# Fitting a nanobody to the ribonuclease P protein

How does a binder cover greasy side chains when charged ones lie all around them? The ribonuclease P protein component from Candidatus Curtissbacteria poses this problem: its strands present valine and isoleucine among lysines, arginine and a few acidic residues. Burying hydrocarbon is generally favorable, whereas stripping water from a charge is costly.

Target sequence: MLPSKSRLKTSFFRSESKKYKKRVWGKNIVLSFEKGSGQLKAGVVVSKKIAALATRRNRIKRMIYESLRGYQDKLNGDLVIIVKEDLADLKKAEVEKILQPLLKKLI

Starting nanobody: QVQLQESGGGLVQPGGSLRLSCAASGSDFEVLIMGWYRQAPGKQRELVAAILTESIINYADSVKGRFTISRDNAKNTVYLQMNSLKPEDTAVYYCTAEDLLRNEFYWGQGTQVTVSS

The two are predicted to dock like this:
Amino acid sequence: MLPSKSRLKTSFFRSESKKYKKRVWGKNIVLSFEKGSGQLKAGVVVSKKIAALATRRNRIKRMIYESLRGYQDKLNGDLVIIVKEDLADLKKAEVEKILQPLLKKLI
Amino acid sequence: QVQLQESGGGLVQPGGSLRLSCAASGSDFEVLIMGWYRQAPGKQRELVAAILTESIINYADSVKGRFTISRDNAKNTVYLQMNSLKPEDTAVYYCTAEDLLRNEFYWGQGTQVTVSS
């Protein structure tokens, strides 16, 4: 799991500039990445429209944060992961298969 | 298109409190980064606070411990609770929204906050 100190806190809101944000669209997930000088900081958005139960939303977030663990040294900046489909019934390995091709487009 | 409507500004004495509200329409509120900027006379706009989720929040150092940002996704509304107000908090406060799906940034009209004896 990505450590809590690597989760998005401050740099996410420091700039209005869109010049450095890259968008990657997948079927179930959208990535929004702003390149920066610091370590990877990531946030996961799962709306109530996507999953009404908090337990399901938290499970989705945990699987996604776990899938980011290998990217701390490969990405520098702020990453927001927007979930577009309820993924709570998937296994962690299935979530990794969805995310890895999208994350590789950011490297 | 996101439309933003601020309310709750006004005149308050030092040490007092105000609560600003901002209603948003025209987009999926839960994917918006909601925030507050302020502009004091003769200064540039500066970030005050921003919120994506209840656990992903940013504050300017000058307001930490005194201001609290929150959001109510059922009402499409963001709030700024401002406590222990100081004269240097006097500014026009602007609600902001960043739409992560469209990569767009929106400003409200602003609401005046004046902290004076």
């Amino acid at each position: 799991m990505l450590p809590s100190k690597s989760r998005l806190k401050t740099s996410f809101f420091r700039s209005e500039s869109k010049k450095y944000k890259k968008r990657v669209w997948g079927k179930n997930i959208v990535l929004s990445f702003e390149k920066g000088s610091g370590q990877l900081k990531a946030g996961v958005v799962v709306s109530k429209k996507i999953a009404a139960l908090a337990t399901r939303r938290n499970r989705i977030k945990r699987m996604i944060y776990e899938s980011l663990r290998g990217y701390q040294d490969k990405l520098n900046g702020d990453l927001v992961i927007i979930v577009k489909e309820d993924l709570a019934d998937l296994k962690k390995a299935e979530v990794e298969k969805i995310l890895q091709p999208l994350l590789k487009k950011l490297i | 298109q996101v439309q933003l409507q601020e309310s709750g500004g006004g005149l308050v004495q030092p040490g007092g409190s105000l609560r600003l509200s901002c209603a948003a329409s025209g987009s999926d509120f839960e994917v918006l980064i909601m925030g507050w900027y302020r502009q004091a006379p003769g200064k540039q706009r500066e970030l005050v606070a921003a919120i994506l989720t209840e656990s992903i929040i940013n504050y300017a150092d000058s307001v930490k411990g005194r201001f609290t940002i929150s959001r109510d996704n059922a009402k499409n509304t963001v709030y700024l609770q401002m406590n222990s107000l100081k004269p240097e908090d006097t500014a026009v406060y602007y609600c902001t929204a960043e739409d992560l799906l469209r990569n767009e940034f929106y400003w409200g009209q602003g609401t005046q906050v004046t902290v004076s004896s």

All structures and outcomes here come from computational predictions assessed at the interface, with nothing measured. Numbering runs sequentially along each chain, without an antibody scheme.

The binder's CDR1 starts beside the target's S47 to K49 loop, CDR2 meets target L8 and V45, and CDR3 lies across the strands bearing target R23, V80 and I82. Each mutant is built on the best design so far and compared with it.

## The hydrophobic contacts of the three loops

The first mutant changes I to K at position 56, in CDR2, where isoleucine rests against target L8. On the matter of this mutation, predicted binding suffers. No reliable pose emerges, so there are no new contacts to read. A charge is probably a poor substitute for hydrocarbon here, and isoleucine stays.

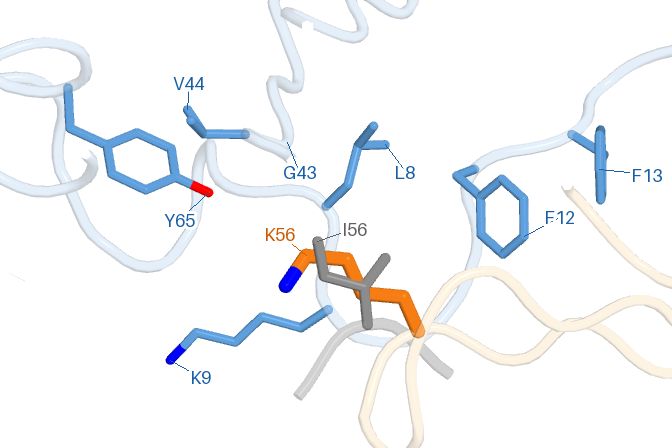
I to K at position 56 near target L8, F13 and G43, with the old side chain gray, the new one orange and target residues blue. Only one of the repeated predictions is pictured each time, with dashes for its possible hydrogen bonds; the text follows the consensus of the predictions, so the two can differ.

Next comes I to V at position 33, a CDR1 residue touching target F12. Here's the takeaway: predicted binding holds steady. Valine meets target F13 instead, plausibly trading one aromatic partner for an equivalent one. Like every tie, this mutant is not carried forward.

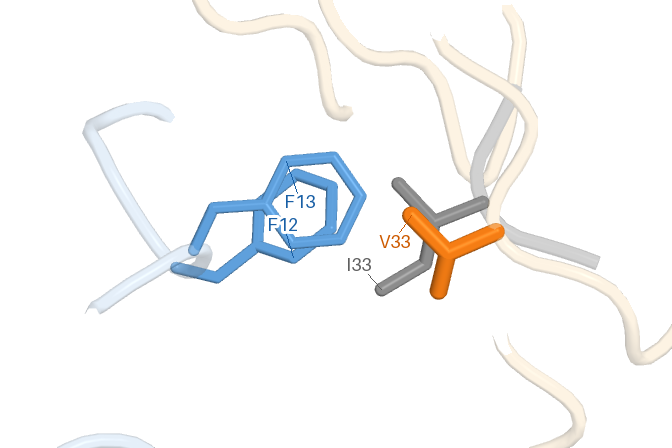
I to V at position 33, with target F12 and F13.

In CDR3, consider L to P at position 100. Leucine lies against target V80 and I82, and its backbone hydrogen-bonds to target R23. For this mutation, the model expects binding to fall. The pose shifts, proline retains only I82, and binder D28 and N103 lose their bonds to target K49 and K18, respectively. Proline's short, rigid ring probably covers the strands poorly.

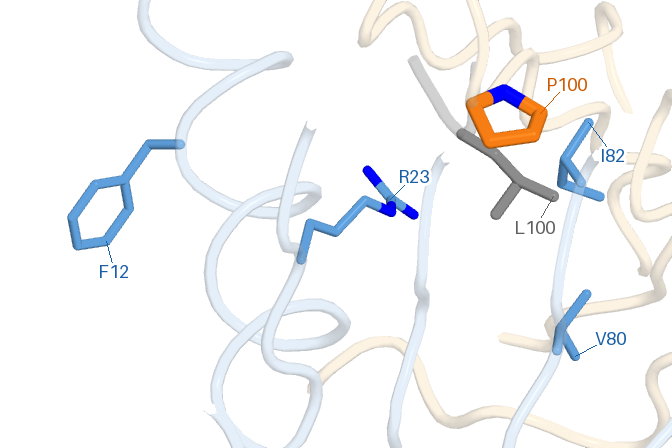
L to P at position 100, with target R23, V80 and I82.

Next door, L to I at position 101 alters a residue touching target W25, V30 and I82. Modelled binding is essentially unaffected. Isoleucine keeps V30 and I82 but leaves W25, while binder N103 stops packing against target K18. Those lost contacts seem dispensable.

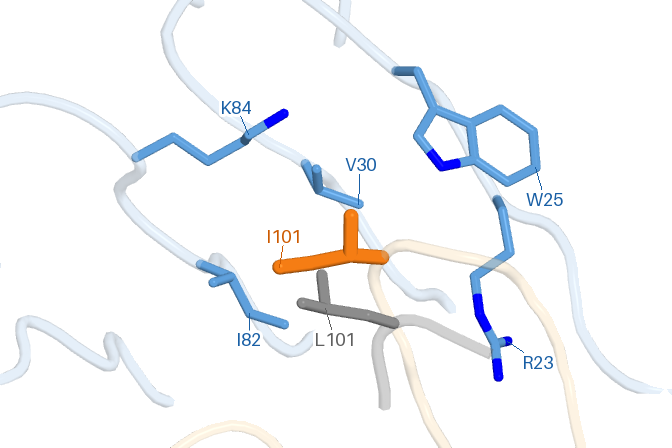
L to I at position 101, with target W25, V30 and I82.

## CDR2, CDR3 and the target's strands

Take N to K at position 58, where the CDR2 asparagine only grazes target T10 and F13. The takeaway is that computed binding holds steady. In a shifted pose, lysine forms a salt bridge with target E34. Binder D28 trades target K49 for S47, binder I56 trades target L8 for G43, binder E98 pairs with target R23, and binder L100 leaves target V80. Gains and losses may cancel.

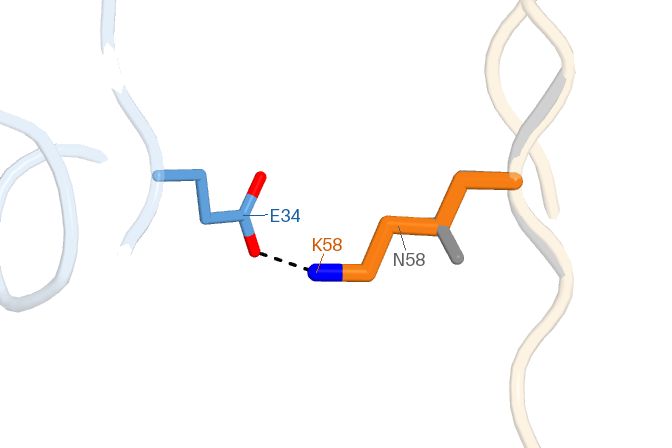
N to K at position 58 beside target E34, with the old binder laid onto the new pose.

Now try L to N at position 100, replacing the leucine that covers target V80 and I82. Here the model expects binding to fall. The complex cannot be placed with confidence. Asparagine is close to leucine in size, so its polarity is the likely problem on this greasy patch.

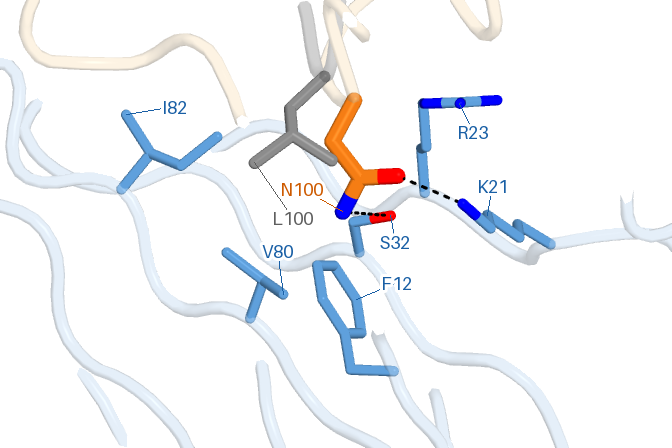
L to N at position 100, with target R23, V80 and I82.

With I to M at position 56, a longer, flexible chain replaces the isoleucine against target L8. On this change, predicted binding is unaffected. Methionine keeps L8 and reaches target G43, but the salt bridge from binder D28 to target K49 disappears, perhaps offsetting the gain.

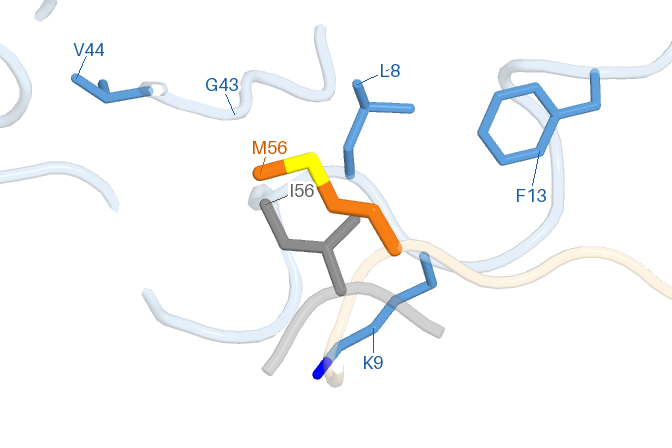
I to M at position 56, with target L8 and G43.

One mutant combines L to F at position 52 with L to F at position 100. The first leucine touches target V45, and the second target R23, V80 and I82. The takeaway for the pair: expected binding holds steady. In a different pose, both rings contact target V80 and I82, with binder F52 also on target V45 and binder F100 on target R23, V30 and S32. Broader contact need not mean better fit, though the two effects cannot be separated.

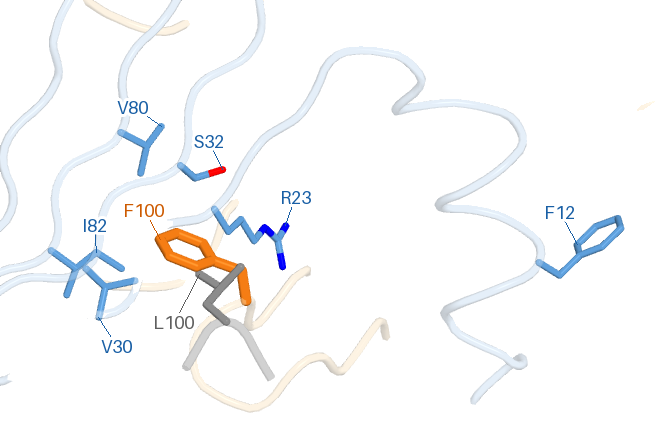
L to F at position 100, with target R23, V30, S32, V80 and I82.

## The rim of the interface

In CDR1, V to I at position 31 accompanies I to T at position 33. The valine skims target I82, and the isoleucine rests on target F12. For these mutations, the model expects binding to hold. The pose shifts, binder I31 only brushes target V45 and I82, binder T33 has no lasting partner, and binder N103 leaves target K18. Packing against F12 again appears inessential.

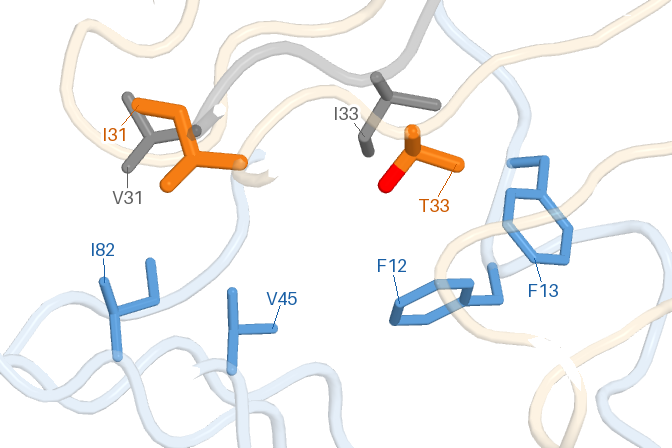
V to I at position 31 and I to T at position 33, with target F12, F13, V45 and I82.

In CDR3, F to I at position 105 removes a ring lying against target E16, a helix residue. As for predicted binding, it is unaffected. Isoleucine scarcely reaches target S15, suggesting that the ring contributes little in this pose.

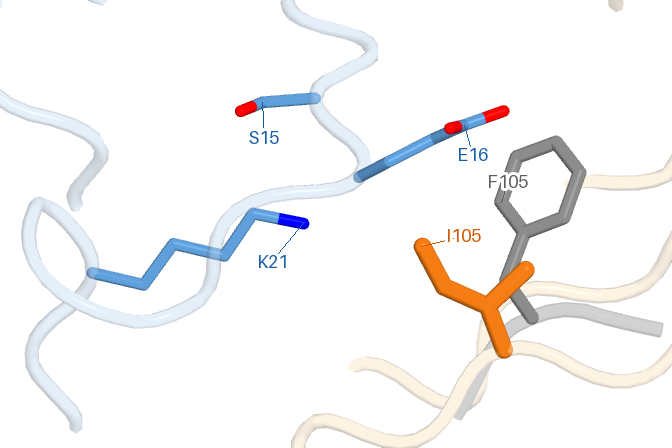
F to I at position 105, with target S15, E16 and K21.

The next mutant joins I to E at position 57 and N to T at position 103. The isoleucine grazes target K9, while the asparagine touches target K18 and R23, with a backbone hydrogen bond to K18. Here's the takeaway: modelled binding holds steady. Glutamate remains peripheral, threonine meets target K21 and hydrogen-bonds to R23, and binder F105 gains target S15. The new contacts may simply replace the old.

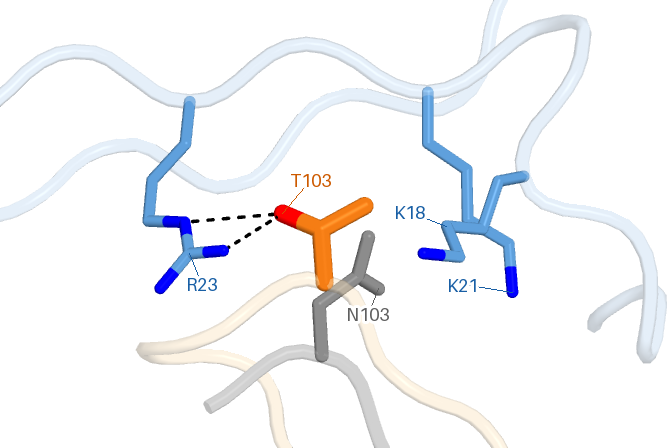
N to T at position 103, with target K18, K21 and R23.

## CDR3 around target R23

Consider R to H at position 102, where arginine makes only glancing contact with target R23. The model expects binding to hold. Histidine finds no consistent partner, so any repulsion between the two arginines is probably minor.

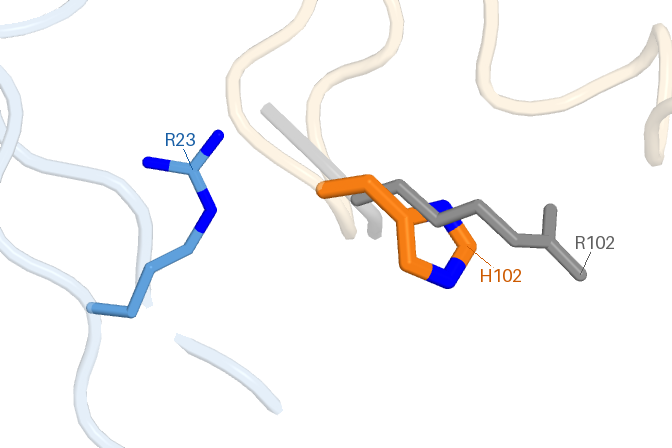
R to H at position 102, with target R23.

Changing L to I at position 100 moves a branch of the side chain that covers target V80 and I82, at the residue whose backbone bonds to target R23. On the matter of this mutation, predicted binding improves. Isoleucine packs against target R23, S32 and V80 without that backbone bond. Binder V31 settles on target I82, binder E98 pairs with R23, binder D28 exchanges target K49 for S47, and binder L101 leaves target W25. Branching nearer the backbone may seat the loop better while keeping it nonpolar. This becomes the best design so far.

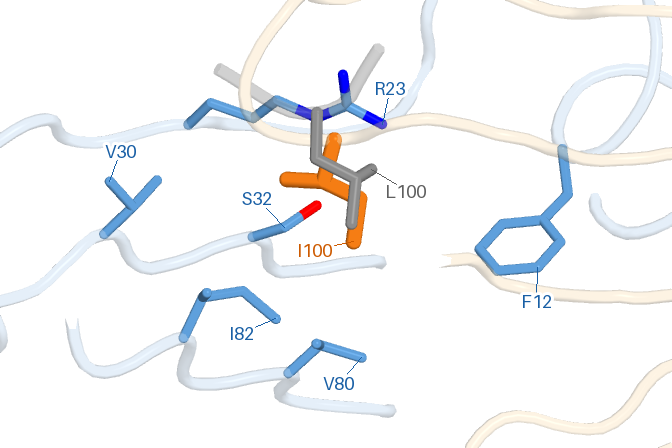
L to I at position 100, with target R23, S32, V80 and I82.

## CDR2 and the strands around target D78

On that background, V to T at position 31 comes with N to K at position 58. The valine contacts target I82, and the asparagine now skims target K41 and D78. The takeaway for this pair: computed binding improves. The pose shifts, threonine keeps I82, and lysine forms a salt bridge with target E34. That bridge may help, but lysine alone gives no gain on the starting design, so neither mutation can take sole credit. Both are carried forward.

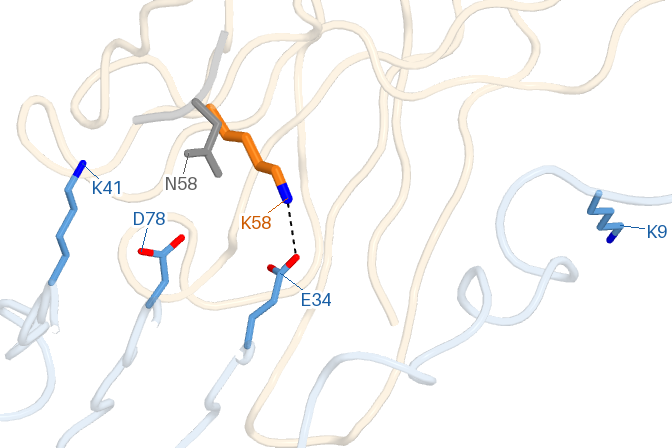
N to K at position 58, with target E34, K41 and D78.

Now revisit I to M at position 56, whose isoleucine has come to lie against target G43. For this mutation, the model expects binding to rise. With another shift in pose, methionine lies along target A42, D78, L79 and V80. The same mutation is neutral in the starting design, so the intervening changes probably bring these strands within its reach. Methionine joins the best design so far.

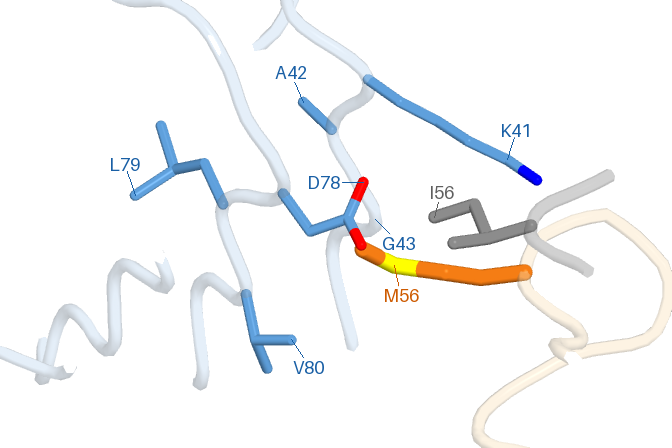
I to M at position 56, with target A42, D78, L79 and V80.

## The target's flanking loops

Next is F to L at position 105, where the ring now only brushes target L8 and K9. On this mutation, predicted binding suffers. Leucine gains packing against target F13, so the contacts do not explain the decline, particularly as isoleucine is tolerated here in the starting design. Phenylalanine stays.

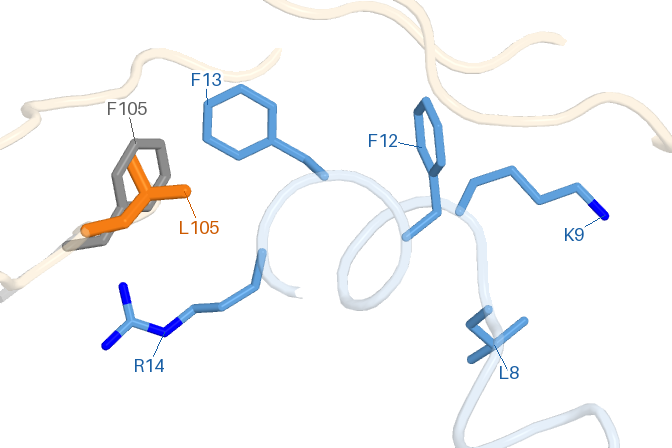
F to L at position 105, with target L8, K9 and F13.

Beside it, Y to E at position 106 replaces a tyrosine that hardly reaches target L8. Here's the takeaway: expected binding holds steady. Glutamate makes no persistent contact, and its charge probably remains in water.

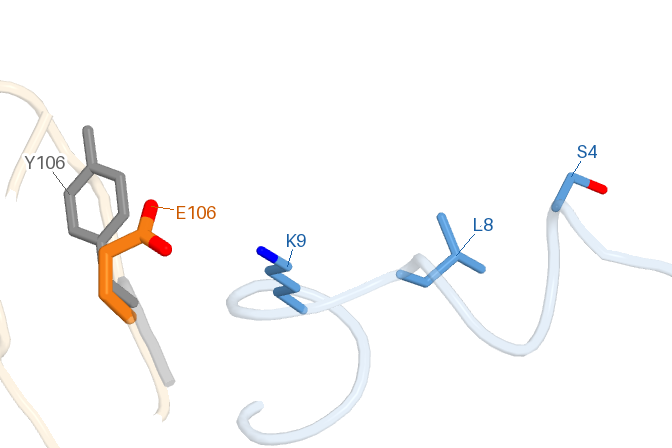
Y to E at position 106, with target S4, L8 and K9.

In CDR1, E to H at position 30 replaces a glutamate resting against target S47. For this mutation, the model expects binding to fall sharply. Histidine still touches S47, but binder T31 loses target I82. Removing a negative charge near target K48 and K49 may weaken attraction, and the ring may unsettle the binder's loop. Glutamate stays.

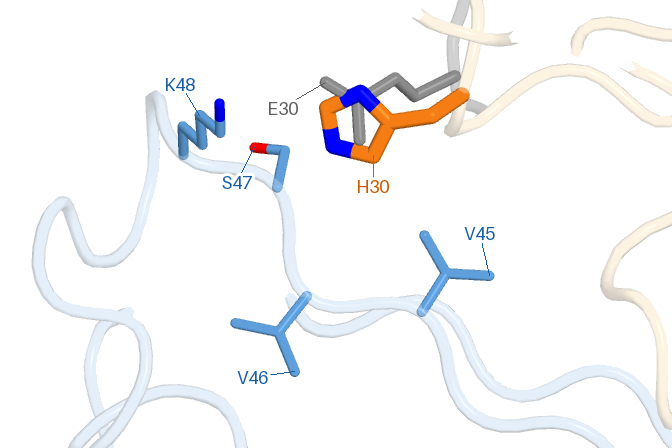
E to H at position 30, with target V45, V46, S47 and K48.

## The whole interface

The best design overall carries V to T at position 31, I to M at position 56, N to K at position 58 and L to I at position 100. It is predicted to bind far better than the start, and its interface is modelled with confidence.

Final nanobody: QVQLQESGGGLVQPGGSLRLSCAASGSDFETLIMGWYRQAPGKQRELVAAILTESMIKYADSVKGRFTISRDNAKNTVYLQMNSLKPEDTAVYYCTAEDILRNEFYWGQGTQVTVSS

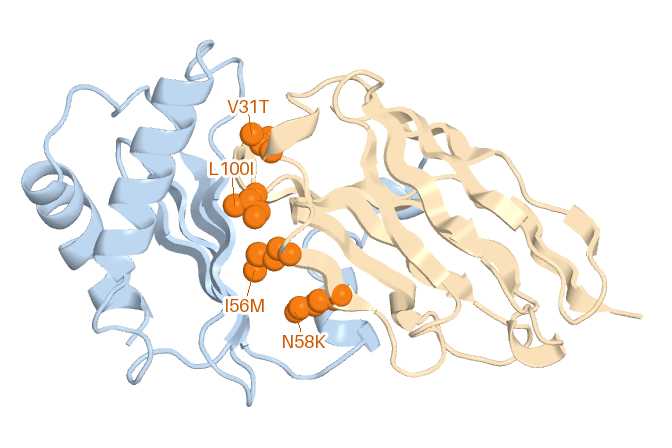
The final complex, with the target pale blue, the binder pale orange and side chains that differ from the start as orange spheres.

The predictions favor a nonpolar center over the target's strands. Binder L52, M56 and I100 converge on target V80, while binder T31, I100 and L101 cover target I82. Isoleucine does best among the residues tried at position 100, and flexible methionine helps at position 56 once the other mutations are present.

Around that center, the predictions favor complementary charge. Binder K58 pairs with target E34 and D78, binder E98 pairs with target K21 and R23, and polar binder N103 hydrogen-bonds to R23. Acidic binder D28 and E30 sit by the target's lysine-bearing S47 loop.

The changes to avoid, as modelled, are proline or asparagine at position 100, lysine at position 56, leucine at position 105 in the final pose and, above all, histidine in place of glutamate at position 30.